# Designing a minibinder for a strand and helix of a RusA nuclease

The surface this binder covered was made of an exposed strand edge, a loop and a short helix, with hydrophobic side chains lying between them and charged ones around the rim. It belonged to a RusA family crossover junction endodeoxyribonuclease from Cyanophyceae.

The target sequence, possibly one domain of the protein: MLPFDFVIIGRPVPHRAKDKKALKLWRGHVAATARARWGDRPPLTTKLFLQITHFYDQPVGQPDPDLDSERTIKPVLDALNGVIYQDDYQIAELDTRRRNLNGSFRVKGISVALAEGFCQGDEFLHVKVDCLRHPDSLL

The starting minibinder, 71 residues long: MKLEFLINGKKVLLRFERKNGKIVKYYFEVDGEIEAINKAQARIVLKLIIKAMKNGLSVSELLAEIKKKLR

Co-folded model of the target and the binder:
């Protein structure tokens, strides 16, 4: 049932990282986390909206981590193939965000999964999977 | 980290003091009253805040639930 969300503890490893072992472990971790949360449900077959937020840990006033959103997101999307959805081609809308865990947030809504992520203390990704929000709206 | 919620027009704050990549202290603040809490209590408070936002509870109702659950 959508919306569905979960968190993945850890710092993402970017696509084409030199440390191929770290990338493989990260992809496996993403897939294992997703399988644990998704359970026995079949992969989704419809067009989807995804939102992925990296809550990174950086002292306030220092430069954001050198993490290209496009390169850090691709391994995550690939790892979810055959778990939550059949193919990342199904993702018609993708919203990517980066937020500093040491910052301040005005919270308009929070899921149990996101709340647990904040309480864990480590960096994490929050992944939300939903139906398309405005399927007929061009703007 | 500071999480600011708006509950029926009033601000409710949950603060996580972080050092060296770890949360070392948790605080709950309403109407200028600050209360130190532990990790387990912070999880309870956060769940109750979620419930209050979903159900449209007042700050007074939220505080009553927190007091009841943190006993």
């Amino acid at each position: 049932m959508l919306p569905f969300d979960f968190v993945i503890i850890g710092r993402p490893v970017p696509h084409r990282a030199k440390d191929k072992k770290a990338l493989k472990l990260w992809r496996g971790h993403v897939a294992a986390t997703a399988r644990a949360r998704w359970g026995d449900r079949p992969p989704l077959t419809t067009k989807l909206f995804l939102q992925i937020t990296h809550f990174y840990d950086q002292p306030v006033g220092q430069p954001d981590p050198d993490l290209d959103s496009e390169r850090t997101i691709k391994p995550v999307l690939d790892a979810l193939n055959g778990v939550i959805y059949q193919d990342d081609y199904q993702i018609a809308e993708l919203d990517t965000r980066r937020r500093n865990l040491n910052g301040s947030f005005r919270v308009k809504g929070i899921s149990v999964a996101l709340a647990e992520g904040f309480c864990q203390g480590d960096e994490f990704l929050h992944v939300k999977v939903d139906c398309l929000r405005h399927p007929d709206s061009l703007l | 980290m500071k999480l600011e919620f708006l509950i029926n027009g009033k601000k409710v704050l949950l603060r996580f003091e972080r050092k060296n990549g770890k949360i070392v202290k948790y605080y709950f603040e309403v109407d200028g009253e600050i209360e130190a809490i532990n990790k387990a209590q912070a999880r309870i408070v956060l769940k109750l805040i979620i419930k209050a936002m979903k159900n449209g509870l007042s700050v007074s109702e939220l505080l009553a639930e927190i007091k009841k659950k943190l006993r």

Every structure and outcome here came from computational prediction, with no assay behind it. At each step, a script made substitutions in the incumbent, the best design so far. Residues numbered 100 or higher are the target's, and lower numbers are the binder's unless marked otherwise.

## The rim of the interface

The first step put glutamate in place of Met53, a residue on the binder's first helix that lay against Lys108. Predicted binding went up, and the variant became the incumbent. Glu53 hydrogen-bonded to the backbone of Gly109, while Phe5 picked up Ile110. A polar side chain may have suited this loop better than methionine.

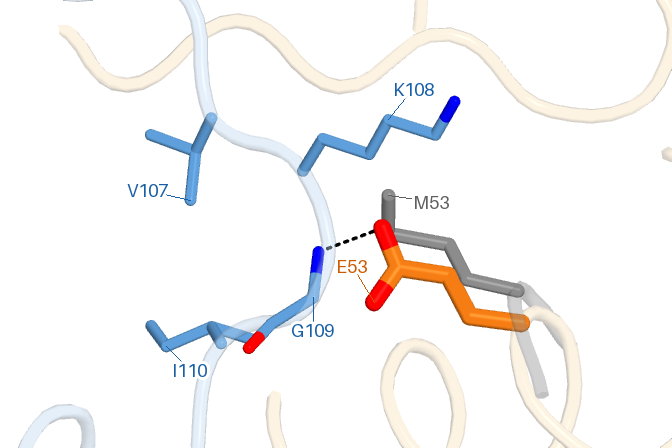
Glutamate in place of Met53, with the old side chain gray, the new one orange, and target residues Val107 to Ile110 blue. Dashes in these pictures mark polar contacts in a single prediction; only those that persist from model to model count as bonds in the text.

Next came arginine in place of Met1, which began the first strand and nestled among Leu101, Phe105 and Phe118. The modelled variant seemed to bind far less strongly than the incumbent. Arginine found backbone hydrogen bonds but gave up the packing against both aromatic rings, suggesting that this hydrophobic patch took poorly to a charge.

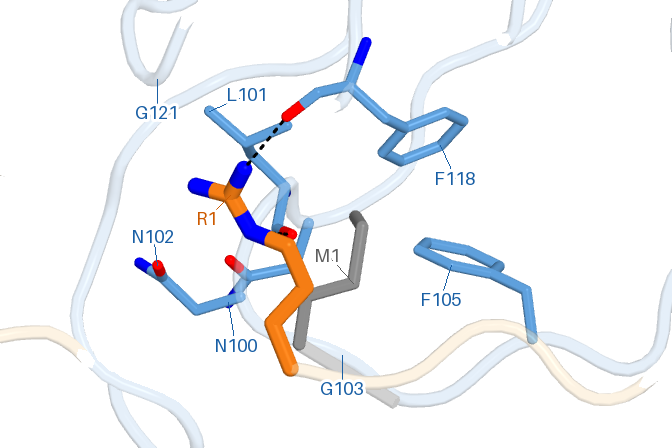
Arginine in place of Met1, with target residues Leu101, Phe105 and Phe118.

Leucine in place of Ile23, a third-strand residue touching Cys119 and Gly121, came with alanine in place of Val59, which had no steady target contact from the second helix. According to the prediction, the pair made the binder worse at holding the target. Leu23 kept only Gly121, and Phe16 lost Phe118. Either substitution could have shifted the binder's own packing.

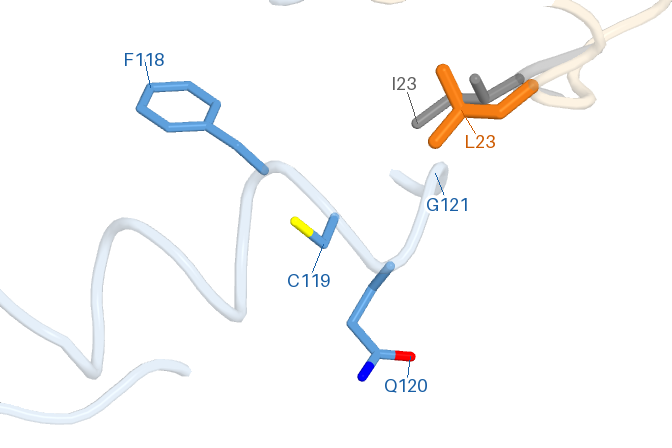
Leucine in place of Ile23, with target residues Phe118 to Gly121.

## The paired strands

Tyrosine in place of Met1 revisited the hydrophobic patch, alongside lysine in place of Arg18. That second-strand arginine had formed a salt bridge with the target's Asp57 and hydrogen bonds with Asn102 and Gly121. Predicted binding fell sharply. The binder could not be placed reliably, so there were no contacts to separate the two effects.

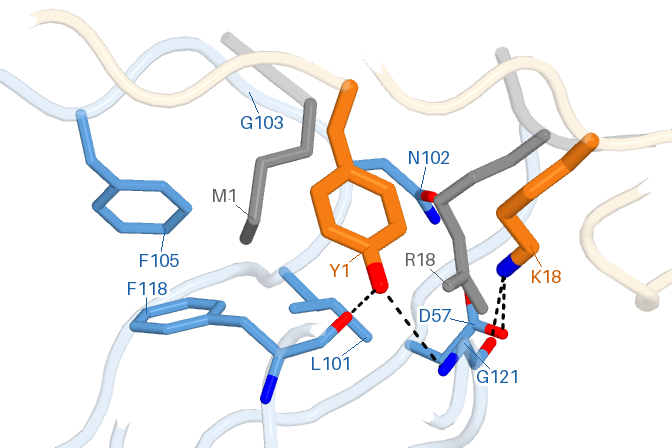
Tyrosine in place of Met1 and lysine in place of Arg18, with target residues Asp57, Leu101 and Phe118.

Valine in place of Met1, on the same patch, was paired with tyrosine in place of Gly21, a loop residue that grazed the target's Asp57. This variant was predicted to bind about as strongly as the incumbent and was not kept. Val1 retained both phenylalanine contacts, which may explain why it was tolerated, and Tyr21 lay against the target's Asp57 and Pro59.

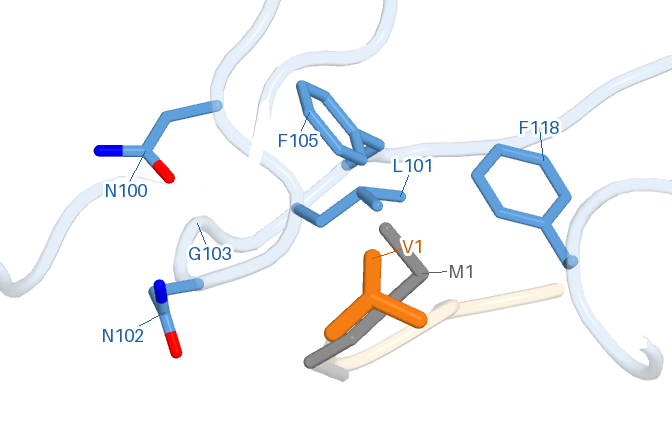
Valine in place of Met1, with target residues Leu101, Phe105 and Phe118.

The following step put phenylalanine in place of Leu3, which touched Phe105, Val107 and Phe118, and glutamine in place of Glu53, the partner of Gly109. The prediction made this binder far worse at holding on. Phe3 kept the same neighbors, while Gln53 lost the hydrogen bond. The larger ring may have crowded the site, though its effect was not isolated.

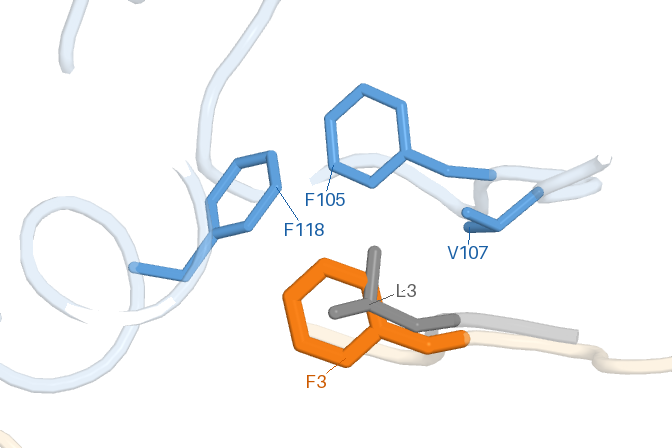
Phenylalanine in place of Leu3, with target residues Phe105, Val107 and Phe118.

Phenylalanine in place of Leu3 returned with glutamate in place of Phe5, which had covered Val107 and Ile110. Computed binding dropped steeply, and no dependable arrangement of the complex emerged. Extra bulk and a new charge plausibly disrupted the strand's hydrophobic face.

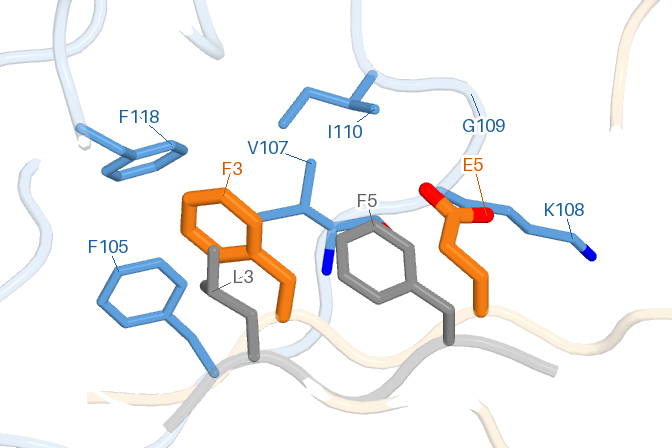
Phenylalanine in place of Leu3 and glutamate in place of Phe5, with target residues Phe105, Val107, Ile110 and Phe118.

## The target's helix and its surroundings

Leucine in place of Lys47, a first-helix residue that only brushed Glu116, arrived with isoleucine in place of Leu14 and valine in place of Glu33, strand positions without steady target contacts. In the model, this variant seemed to bind more strongly, and all three substitutions were carried forward. Leu47 rested on Val112, and Met1 gained a backbone hydrogen bond with Leu101. The new hydrophobic contact may have helped, but so might isoleucine and valine, which stayed off the target and generally favor strands.

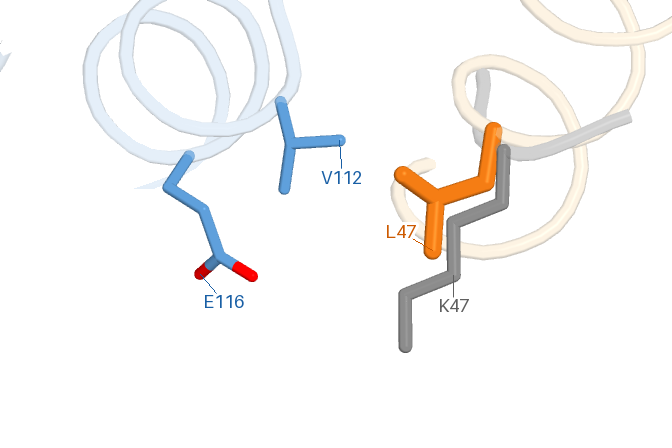
Leucine in place of Lys47, with target residues Val112 and Glu116.

Arginine in place of Lys2, whose backbone paired with Gly103 and Phe105, accompanied glutamate in place of Lys39, which leaned on Gln120 from the first helix. The predicted hold was no better or worse, so the incumbent stayed. Arg2 preserved the pairing. Glu39 made only glancing contact, perhaps offset by new contacts from Ile23 and Tyr26 to Cys119.

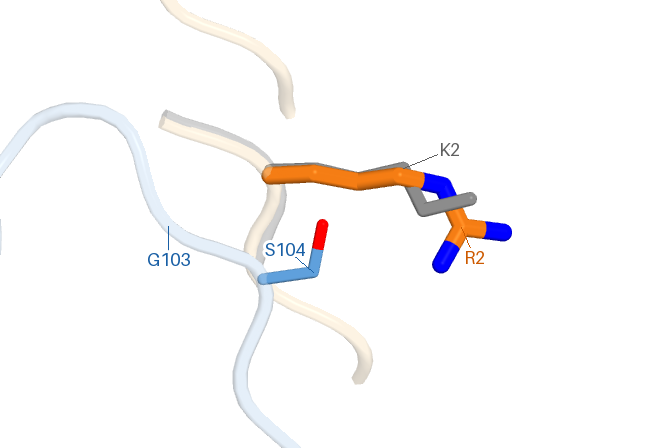
Arginine in place of Lys2, with target residues Gly103 and Ser104.

Another step combined phenylalanine in place of Glu4, which lay against Arg106; asparagine in place of Arg43, the salt-bridge partner of Glu116; and tryptophan in place of Ile50, which touched Ile110 and Val112. Predicted binding went down. Phe4 kept the strand pairing, but Asn43 lost the salt bridge and Trp50 traded Val112 for Gly109. Poorer charge matching or tryptophan's bulk could have been responsible.

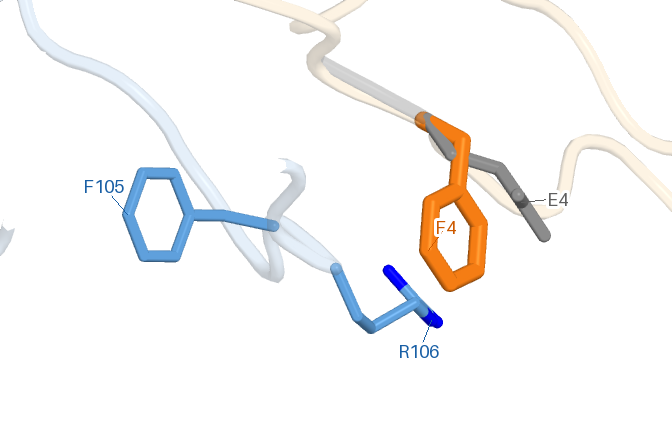
Phenylalanine in place of Glu4, with target residues Phe105 and Arg106.

Isoleucine in place of Gly21 and phenylalanine in place of Tyr26 altered residues that skimmed the target, the former at its Asp57 and Gly121, the latter at Cys119. The variant was expected to bind far less strongly than the incumbent. Both contacts remained marginal, and although Met1 lost its backbone bond, the contacts did not explain so large a drop.

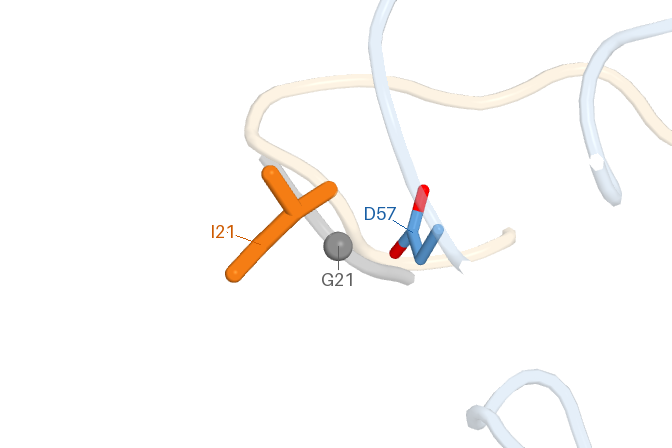
Isoleucine in place of Gly21, with target residue Asp57.

Arginine in place of Lys39 and glutamate in place of Arg43 changed the partners of Gln120 and Glu116, respectively. According to the prediction, the binder held on equally well, and the incumbent remained. The salt bridge disappeared, but both new residues touched Cys119, and Arg39 and Tyr26 hydrogen-bonded to its backbone, possibly compensating.

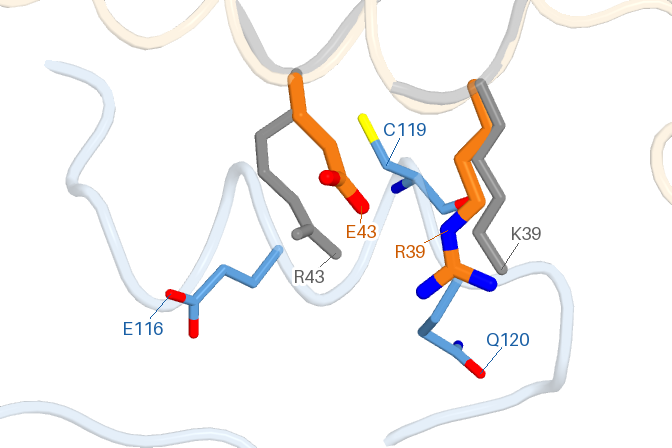
Arginine in place of Lys39 and glutamate in place of Arg43, with target residues Glu116, Cys119 and Gln120.

Then came tyrosine in place of Phe16, which sat against Phe118 and Cys119, with tyrosine in place of Gly21, near the target's Asp57, and histidine in place of Arg43, opposite Glu116. Modelled binding plunged. Tyr21 reached the target's Pro59 and His43 reached Cys119, but Tyr16 scarcely met Phe118. Since changes at the other two positions had been tolerated in other combinations, suspicion fell on Tyr16's hydroxyl in a hydrophobic spot.

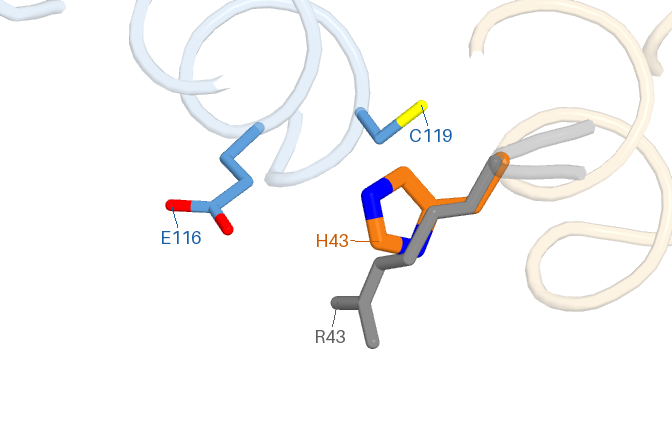
Histidine in place of Arg43, with target residues Glu116 and Cys119.

## Along the binder's first helix

Lysine in place of Glu53, which now contacted Lys108 as well as Gly109, came with glutamate in place of the binder's Leu57, a loop residue with no steady target contact. The modelled variant seemed to bind about as strongly as the incumbent and was set aside. Lys53 merely brushed Lys108 and Glu57 found no partner, suggesting that the Gly109 hydrogen bond was dispensable.

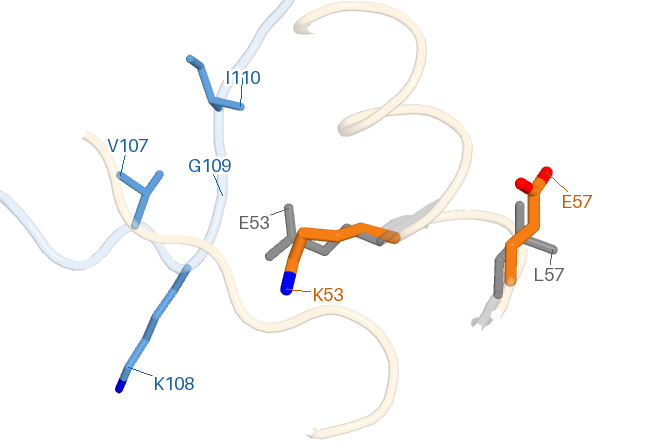
Lysine in place of Glu53 and glutamate in place of Leu57, with target residues Val107 to Ile110.

Glutamate in place of Lys39, beside Gln120, was next joined by aspartate in place of Leu47, which covered Val112. The pair made the binder worse at holding the target in the prediction. Glu39 only grazed Cys119, and Asp47 had no lasting contact. As Glu39 had been tolerated alongside Arg2, losing the leucine was the likelier cause.

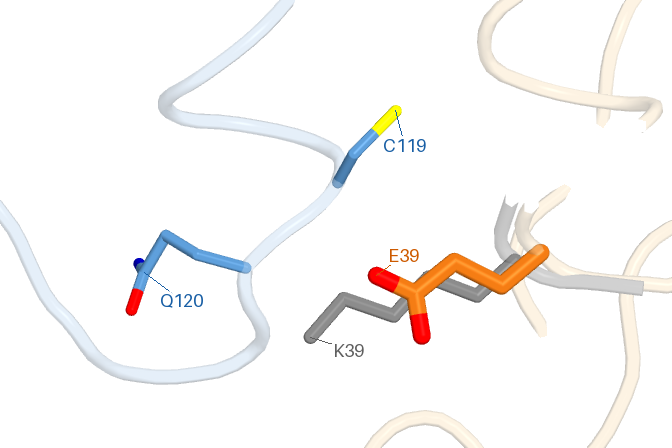
Glutamate in place of Lys39, with target residues Cys119 and Gln120.

Alanine in place of Leu3, alanine in place of Arg43 and valine in place of Leu46 shortened side chains that met the hydrophobic patch, Glu116 and Ala115, respectively. Predicted binding fell a long way, leaving no trustworthy model of the complex. Together, the smaller residues probably left too much of the interface unfilled.

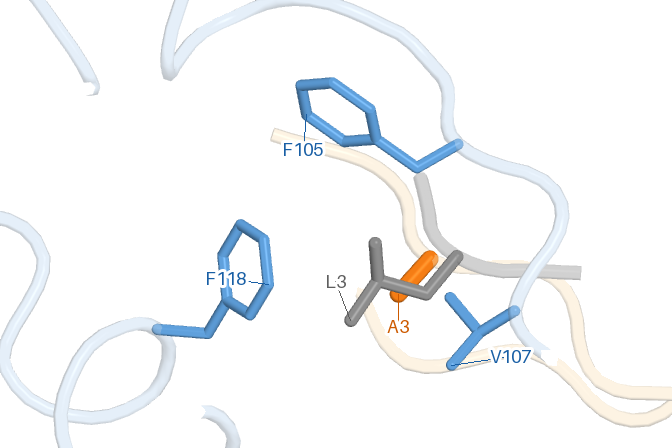
Alanine in place of Leu3, with target residues Phe105, Val107 and Phe118.

## The flanks of the hydrophobic patch

Arginine in place of Lys2, which lay against Ser104, was combined with arginine in place of Tyr26, lightly touching Cys119 from the third strand. This variant was predicted to bind more strongly and became the incumbent. Arg2 kept the same contacts, Arg26 made no steady ones, and Met1 gained the target's Phe55. The contacts offered no clear explanation, so the effect may have been indirect.

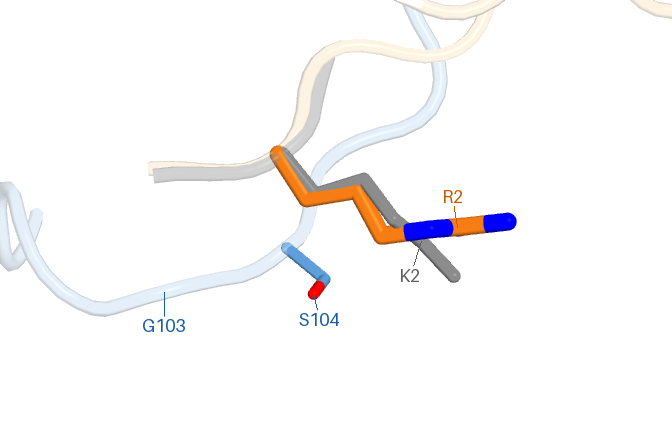
Arginine in place of Lys2, with target residues Gly103 and Ser104.

Leucine in place of Arg2 then changed the neighbor of Ser104 alone. According to the prediction, the hold was no better or worse, and arginine stayed. Leu2 kept that contact and the bonds to Gly103 and Phe105, implying that this position worked mainly through its backbone.

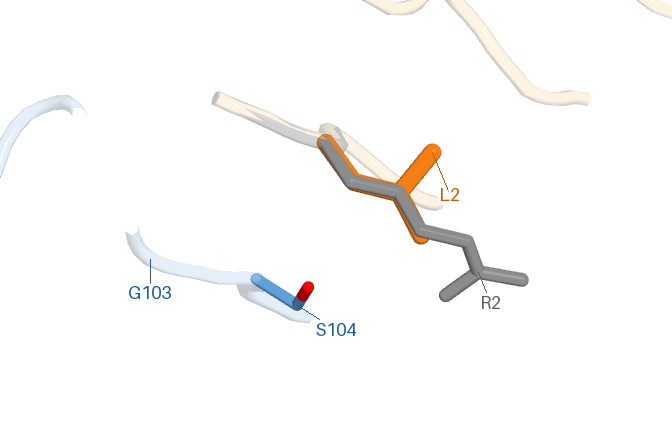
Leucine in place of Arg2, with target residues Gly103 and Ser104.

Methionine in place of Lys39 and histidine in place of Glu53 replaced residues hydrogen-bonded to the backbones of Gln120 and Gly109. Computed binding went down. Met39 hardly reached the target, and His53 bonded to the backbone of Lys108 instead. Methionine's inability to donate a side-chain hydrogen bond may have mattered, but histidine could equally have been the cause.

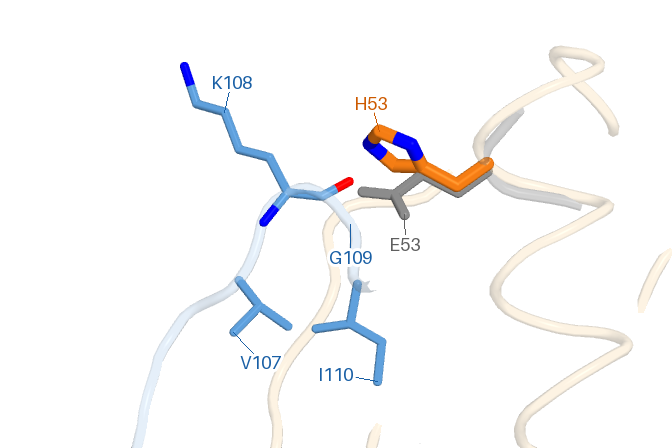
Histidine in place of Glu53, with target residues Val107 to Ile110.

## The whole interface

The best design carried Arg2, Ile14, Arg26, Val33, Leu47 and Glu53, and was predicted to bind far better than the starting design, with a confidently modelled interface.

Its sequence: MRLEFLINGKKVLIRFERKNGKIVKRYFEVDGVIEAINKAQARIVLLLIIKAEKNGLSVSELLAEIKKKLR

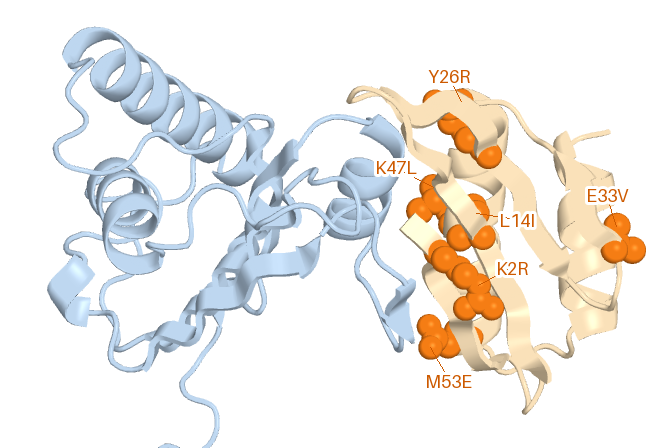
The final complex, with the target pale blue, the binder pale orange, and side chains that differ from the start as orange spheres.

The predictions favored a binder whose first strand paired with the target's through the backbones of positions 1, 2 and 4, while Met1, Leu3 and Phe5 covered the hydrophobic patch and Phe16 met Cys119. On the helix, they favored aliphatic side chains at 46, 47 and 50, facing Ala115, Val112 and Ile110. At the rim, the best design kept Arg18 against the target's Asp57 and charged residues at 39, 43 and 53, although each of those three tolerated a charge reversal in some combination.

The clearest thing to avoid was arginine at position 1. With less certainty, because the substitutions came in groups, the predictions also disfavored a larger or smaller residue at 3, acids at 5 or 47, a hydroxyl on Phe16, and isoleucine at 21 together with phenylalanine at 26. Overall, they favored well-fitted hydrophobic side chains in the center, with charges kept to the rim.